Scientist: The target is thioredoxin: MANANVVELNDTNFETVVSSASEPVLVDFWAPWCAPCRMLGPVVDEIATESVGKFKIAKVNVDDSPIVAEKFGIRHIPALLYFKGGEKKDQSLGMTGKAEIVRRLEALA

The starting nanobody, numbered sequentially along its chain: QVQLQESGGGVVGPGGSLRLACAFSGRIPSTATIAWFRQTPGEERDFVAAISLSDGSTSYGDFVEGRFTITRDNAKNTVNLQMNFLKPEDTADYYCAAYWLVDDSIVEFYWGQGTQVTVSS

Predicted structure:
Amino acid sequence: MANANVVELNDTNFETVVSSASEPVLVDFWAPWCAPCRMLGPVVDEIATESVGKFKIAKVNVDDSPIVAEKFGIRHIPALLYFKGGEKKDQSLGMTGKAEIVRRLEALA
Amino acid sequence: QVQLQESGGGVVGPGGSLRLACAFSGRIPSTATIAWFRQTPGEERDFVAAISLSDGSTSYGDFVEGRFTITRDNAKNTVNLQMNFLKPEDTADYYCAAYWLVDDSIVEFYWGQGTQVTVSS
Repeated sequence: MANANVVELNDTNFETVVSSASEPVLVDFWAPWCAPCRMLGPVVDEIATESVGKFKIAKVNVDDSPIVAEKFGIRHIPALLYFKGGEKKDQSLGMTGKAEIVRRLEALA
Repeated sequence: QVQLQESGGGVVGPGGSLRLACAFSGRIPSTATIAWFRQTPGEERDFVAAISLSDGSTSYGDFVEGRFTITRDNAKNTVNLQMNFLKPEDTADYYCAAYWLVDDSIVEFYWGQGTQVTVSS
């Protein structure tokens, strides 16, 4: 489901978007066939709506972006990767609560 | 360690048939799903078909509508996609995938390299 506050990343734009962001970037790696990913998606959407101007919230569908997924060794989803200054700073696997995600993003601010 | 190898792609005329095979090896649990996806240039991957290794249940993407059949050959560790009544719109790279729950919150997945299907008009 499309969210205007969520950046859709793929093999073509990932490096440019993540490298150019000065704010913390959260990237949700997911797939439509992944039931836990579908449960986490709305949580990420809520954060995106609440974080306009503070954090960049993005999603990568691993079906469409094998190069990005391989670059970060993504074999398990949902995976949340946290970036600052174009560099990966943190990650988590599986369901993660909204408050914990926001705390990790704020720590990078 | 986990390997998925597609075969059977090629060029066929409209109305023709092709049979794709996905040979899988490595540590894949009996709870895994083996699935086919396809991708046309400039578009996202579309779900084609899936089969559960645990109970053999199948599912298909909406556009398949009875034309394709996914089956499993237990003796060969192979999942096949029989594609009948092919249309130019079916032209795509076809990819095999394997995925399964590691626990109740994490899915592990692997992709094959793909096989090209071209239906010339």

All structures and binding effects here are computed predictions, not experimental measurements.

What happens with threonine in place of Ile106 and methionine in place of Val107, in the binder's CDR3 loop? Ile106 touches the target's His76, Leu93 and Gly94. Val107 sits against target Trp33, Cys34 and Pro36, and forms a backbone hydrogen bond with Ile77.

Colleague: The design ranks far worse than the start, and no reliable binding position emerges. Threonine may be too polar or methionine too long, but their effects can't be separated.

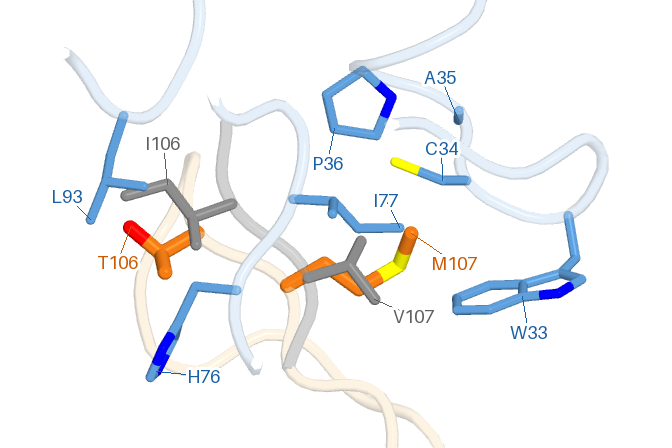
Threonine 106 and methionine 107 are overlaid on the earlier pose near target Trp33, Pro36 and His76, with old side chains gray, new ones orange and target residues blue. The close-ups each come from a single predicted structure, whose polar contacts are dashed; the text goes by what most predictions agree on, which may be fewer bonds.

Scientist: What about tryptophan in place of Tyr99 and aspartate in place of Ser105, also in CDR3? Tyr99 contacts target Trp33, while Ser105 only grazes the surface around Gly94 and Met95.

Colleague: The predicted effect is positive, making this the best design so far. Trp99 still meets Trp33, and Asp105 rests against Gly94 and Met95, hydrogen bonding to the Met95 backbone. That bond or the larger ring may outweigh losses elsewhere, including hydrogen bonds from binder Arg45 to target Asp63 and binder Glu108 to target His76.

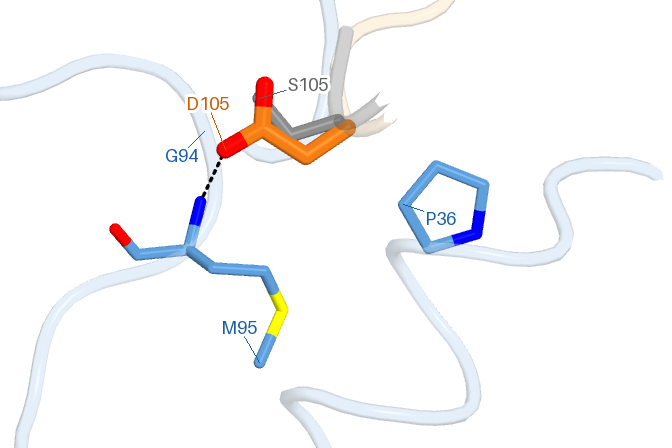
Aspartate replaces Ser105 beside target Pro36, Gly94 and Met95.

Scientist: Keeping those, how do leucine in place of Ile106 and methionine in place of Phe109 fare? Ile106 lies by target His76, Leu93 and Gly94. Phe109 touches target Trp33, Val62, Ile74, Arg75 and Ile77, with a backbone hydrogen bond to Arg75.

Colleague: They rank worse. Leu106 adds contact with Ile77, while Met109 keeps the backbone bond but no longer packs against Arg75. A flexible chain may fill this largely hydrophobic site less well than a ring, though leucine could also contribute.

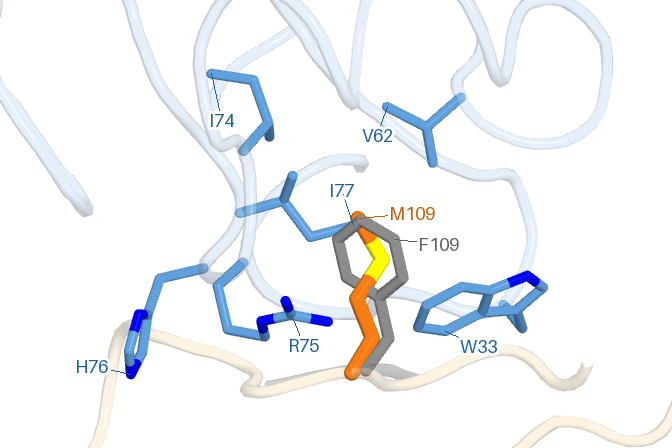
Methionine replaces Phe109 among target Trp33, Val62, Ile74 and Arg75.

Scientist: Take glutamate in place of both Asp105 and Tyr110 in CDR3. Asp105 bonds to the target's Met95 backbone, and Tyr110 leans on target Arg75.

Colleague: That is predicted to weaken binding greatly, with no dependable pose. Opposite charge near Arg75 sounds attractive, but a ring may suit arginine's flat end better here. The longer side chain at 105 could also miss its hydrogen bond.

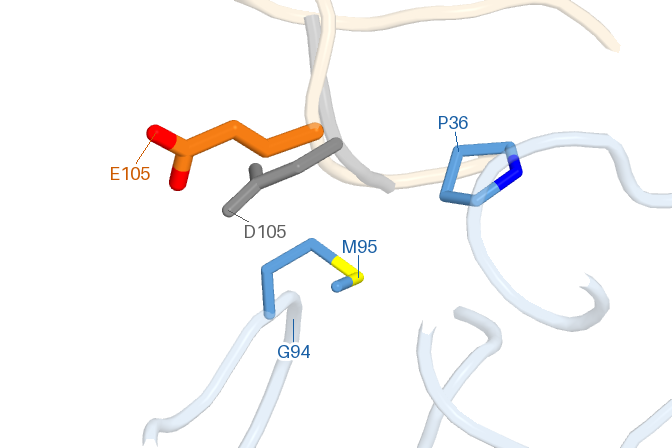
Glutamate replaces Asp105 near target Pro36, Gly94 and Met95.

Scientist: And isoleucine in place of Val107, with lysine in place of Phe109? Both old residues touch target Trp33 and bond to the target's backbone.

Colleague: The predicted effect is strongly negative, and the binder's placement becomes uncertain. Lysine would bring positive charge among hydrophobic residues and close to target Arg75, while isoleucine may crowd the valine's site.

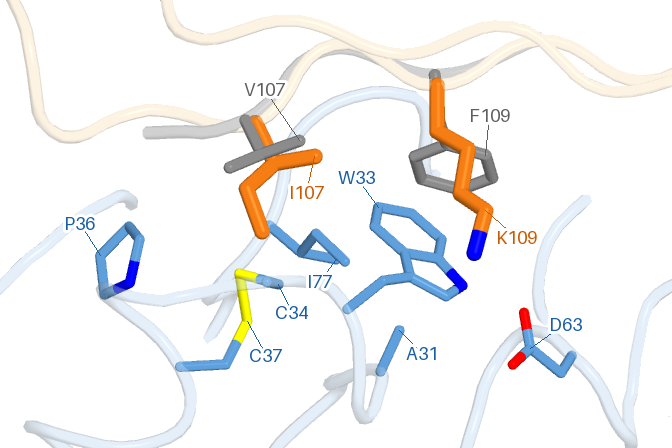
Isoleucine 107 and lysine 109 are overlaid on the earlier pose near target Trp33, Pro36 and Ile77.

Scientist: Consider methionine in place of Leu101, glutamate in place of Val107 and phenylalanine in place of Tyr110. In CDR3, Leu101 and Val107 touch target Pro36, and Tyr110 touches target Arg75.

Colleague: This ranks far worse, without a trustworthy complex. Burying glutamate's charge against target Trp33 and Pro36 would probably be costly, although the other edits may matter too.

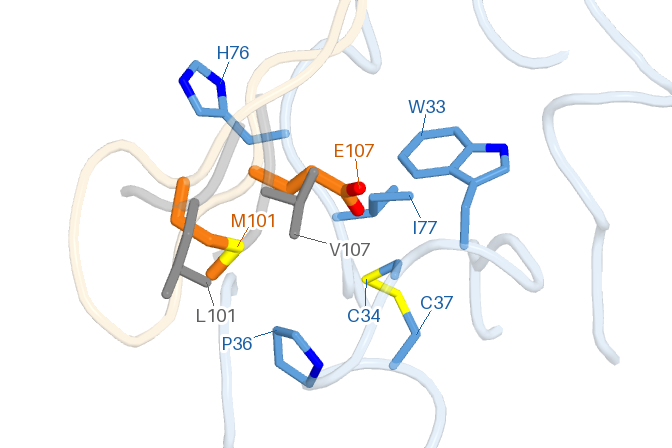
Methionine 101 and glutamate 107 are overlaid on the earlier pose near target Trp33, Cys34 and Pro36.

Scientist: What of phenylalanine in place of Ile106, glycine in place of Glu108 and valine in place of Tyr110? Ile106 reaches target His76 and Leu93, Glu108 meets His76, and Tyr110 meets Arg75.

Colleague: Binding is predicted to weaken sharply. Phe106 loses Leu93, Gly108 only brushes Arg75 and His76, and Val110 has no lasting contact. Binder Asp105 now bonds to target Met95 through its backbone instead of its side chain. The smaller residues probably leave Arg75 and His76 poorly covered.

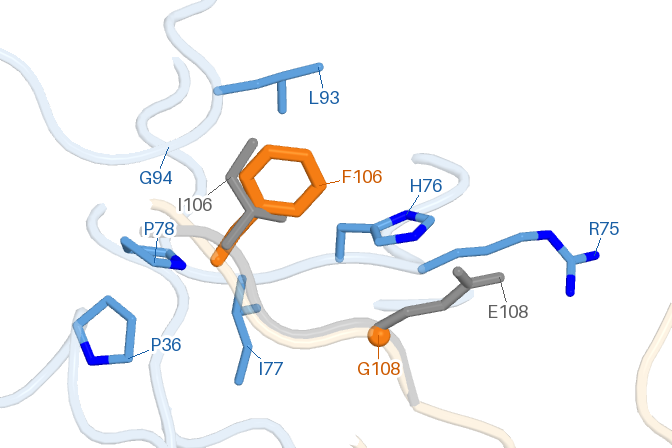
Phenylalanine 106 and glycine 108 appear beside target Arg75, His76 and Leu93.

Scientist: Suppose we put isoleucine in place of Leu101 and threonine in place of Val107. Both old residues contact target Pro36, and Val107 also reaches Trp33, Cys34 and Ile77.

Colleague: The design ranks much worse, and the binder adopts a different pose. Ile101 has no steady contact, and Thr107 keeps only Pro36, losing the Ile77 backbone bond. Threonine has valine's shape, so its hydroxyl may be unwelcome there, but the edit at 101 confounds that inference.

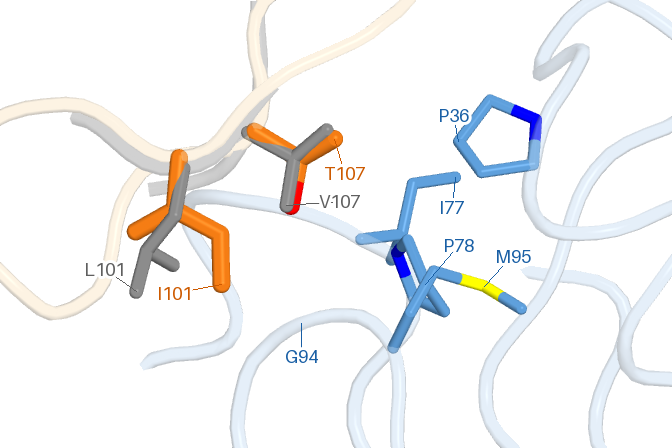
Isoleucine 101 and threonine 107 appear near target Pro36 and Ile77, with the old binder overlaid on the new pose.

Scientist: How about valine in place of Ile106 and isoleucine in place of Val107? Those residues lie against target His76 and Leu93, and Trp33 and Pro36, respectively.

Colleague: The predicted effect is very negative, with no convincing pose. Both positions stay hydrophobic and branched, which suggests that exact size matters at one or both.

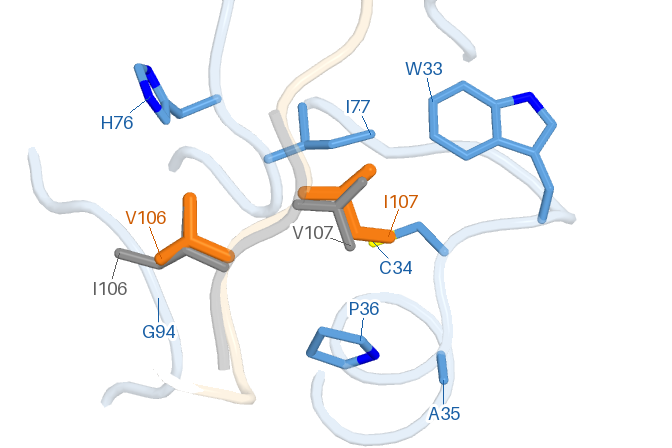
Valine 106 and isoleucine 107 are overlaid on the earlier pose near target Trp33, Pro36 and His76.

Scientist: What follows from asparagine in place of Ile106, alanine in place of Val107 and tyrosine in place of Phe109? The old residues cover target Leu93, Pro36 and Val62, respectively.

Colleague: They rank far worse, and no binding arrangement is reliable. Asparagine and tyrosine add polar groups at largely hydrophobic sites, and alanine may leave a gap. Any of these could be responsible.

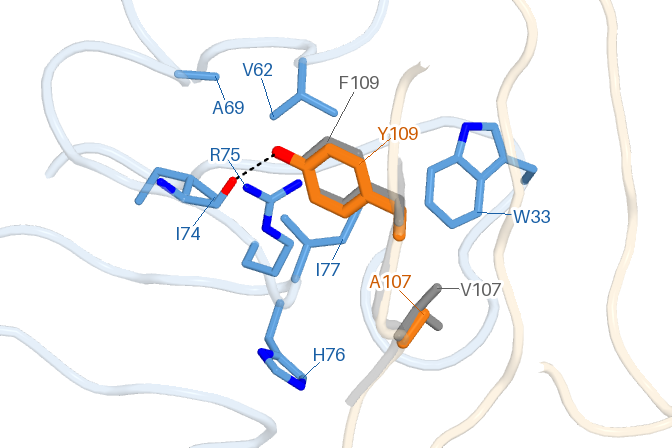
Alanine 107 and tyrosine 109 appear near target Trp33, Val62 and Ile74.

Scientist: Now glycine in place of Phe109 and leucine in place of Tyr110? Both rings touch target Arg75, and Phe109 extends to Trp33, Val62, Ile74 and Ile77.

Colleague: The pair is predicted to weaken binding severely, leaving the pose unresolved. Glycine would empty the hydrophobic site and loosen the backbone, while leucine offers Arg75 no aromatic face.

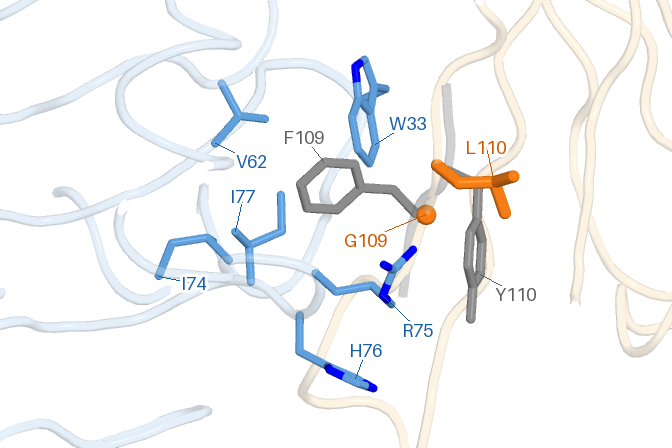
Glycine 109 and leucine 110 are overlaid on the earlier pose near target Trp33, Ile74 and Arg75.

Scientist: What if threonine goes in place of Val107 and methionine in place of Phe109? The originals share target Trp33 and bond to the backbones of Ile77 and Arg75.

Colleague: That ranks far worse, with no credible placement. Met109 held a pose earlier when Val107 was present, so suspicion falls on threonine, although that design also had Leu106.

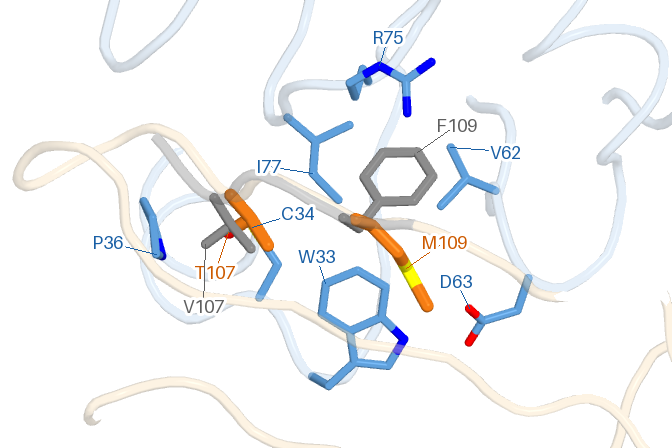
Threonine 107 and methionine 109 are overlaid on the earlier pose near target Trp33, Pro36 and Arg75.

Scientist: How do serine in place of Asp103 and proline in place of Asp104 fare? Neither CDR3 aspartate touches the target consistently.

Colleague: The predicted effect is positive, and this becomes the best design so far. Ser103 stays clear, Pro104 skims target Pro36, and binder Glu108 regains its hydrogen bond to target His76. Binder Phe37 and Arg45 lose contact with target Asp63 and Pro66, respectively. The contacts don't clearly explain the gain; a stiffer loop or less clustered negative charge might.

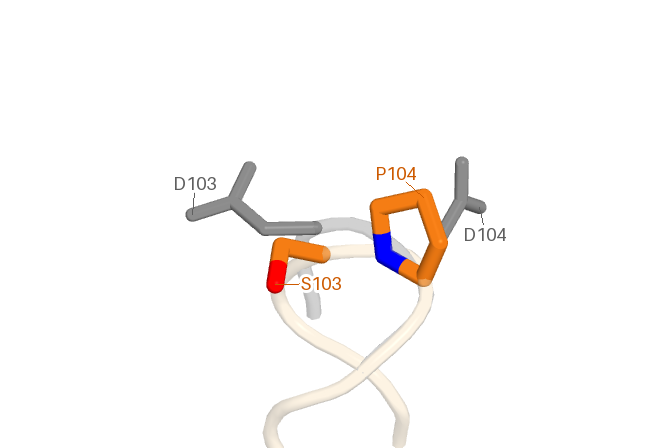
Serine 103 and proline 104 are shown, with no target residue close enough to draw.

Scientist: Building on that, what about valine in place of Ile28, serine in place of Pro29 and tryptophan in place of Tyr110? The first two, in CDR1, make no steady target contact, and Tyr110 rests on target Arg75.

Colleague: These are predicted to strengthen binding, so they join the best design so far. Val28 and Ser29 remain off the interface, and Trp110 still meets Arg75. Its broader ring may make a better cation–π interaction with arginine's positive charge, though the CDR1 edits could contribute indirectly.

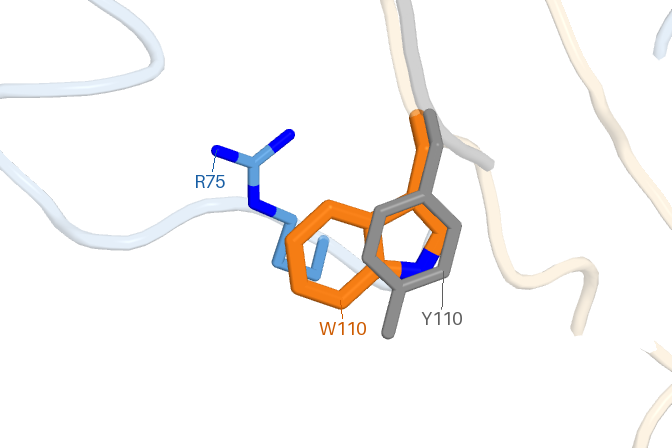
Tryptophan replaces Tyr110 beside target Arg75.

Scientist: What about histidine in place of Asp105, leucine in place of Phe109 and phenylalanine in place of Trp110? Asp105 bonds to target Met95, Phe109 nestles by target Val62 and Ile74, and Trp110 covers Arg75.

Colleague: The design ranks much worse and yields no dependable complex. Histidine may not reproduce aspartate's hydrogen bond, and both other edits shrink the surface offered to the target.

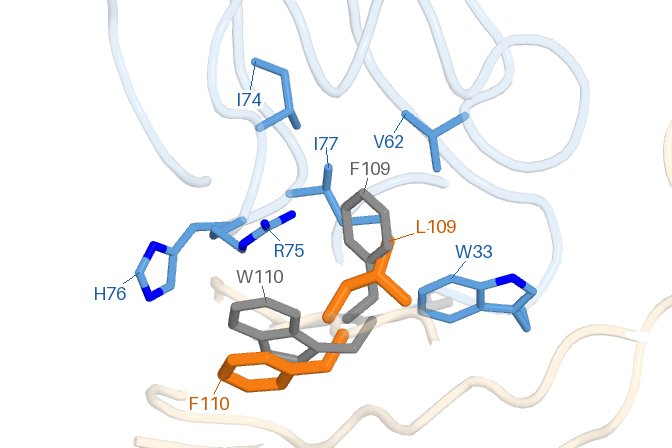
Leucine 109 and phenylalanine 110 appear near target Trp33, Ile74 and Arg75.

Scientist: And isoleucine in place of Val102, lysine in place of Pro104 and phenylalanine in place of Ile106? In CDR3, Val102 touches target His76, Pro104 skims Pro36, and Ile106 meets His76, Leu93 and Gly94.

Colleague: The predicted effect is strongly negative. Ile102 only grazes His76, Lys104 still skims Pro36, and Phe106 keeps isoleucine's partners. However, binder Asp105 loses its Gly94 contact and Met95 hydrogen bond. Both Phe106 designs disturb that bond, so the bulky ring may displace its neighbor, though losing proline could matter too.

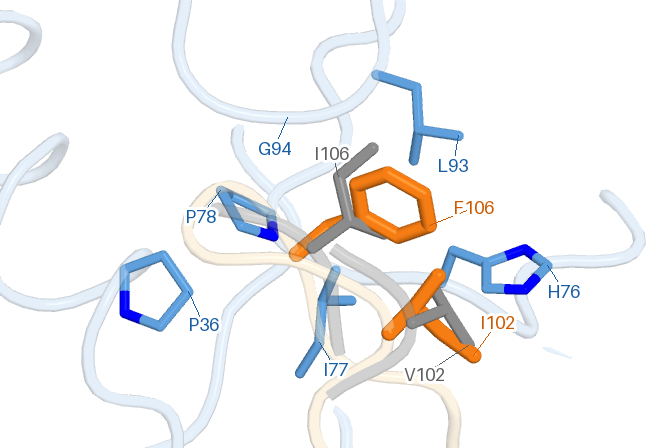
Isoleucine 102 and phenylalanine 106 appear near target His76, Leu93 and Gly94.

Scientist: Which design is best overall?

Colleague: The one carrying Val28, Ser29, Trp99, Ser103, Pro104, Asp105 and Trp110. It ranks far better than the start, and its interface is predicted with confidence.

Its sequence is: QVQLQESGGGVVGPGGSLRLACAFSGRVSSTATIAWFRQTPGEERDFVAAISLSDGSTSYGDFVEGRFTITRDNAKNTVNLQMNFLKPEDTADYYCAAWWLVSPDIVEFWWGQGTQVTVSS

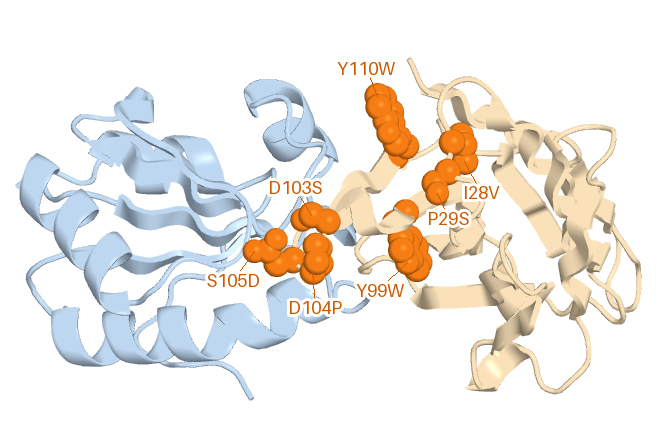
The whole final complex shows the target in pale blue, the binder in pale orange and side chains that differ from the start as orange spheres.

Scientist: So what does this target want from a binder?

Colleague: The predictions favor a closely fitted hydrophobic CDR3 core. Binder Ile106 lies by target His76 and Leu93, Val107 against Trp33 and Pro36, and Phe109 among Trp33, Val62, Ile74 and Ile77. Binder positions 107 and 109 also bond to the backbones of target Ile77 and Arg75.

Around that core, they favor large rings at binder positions 99 and 110, facing target Trp33 and Arg75. They also favor aspartate at 105 bonding to target Met95, glutamate at 108 bonding to His76, and serine and proline at 103 and 104. The binder's framework adds support, with Arg45 and Trp111 meeting target Asp63.

Avoid adding charge or polarity to the core, reshaping its side chains, or shrinking the ring at 110. Every design that alters 106, 107 or 109 ranks worse, even with conservative edits. Since edits always come in combination, each single preference remains an inference.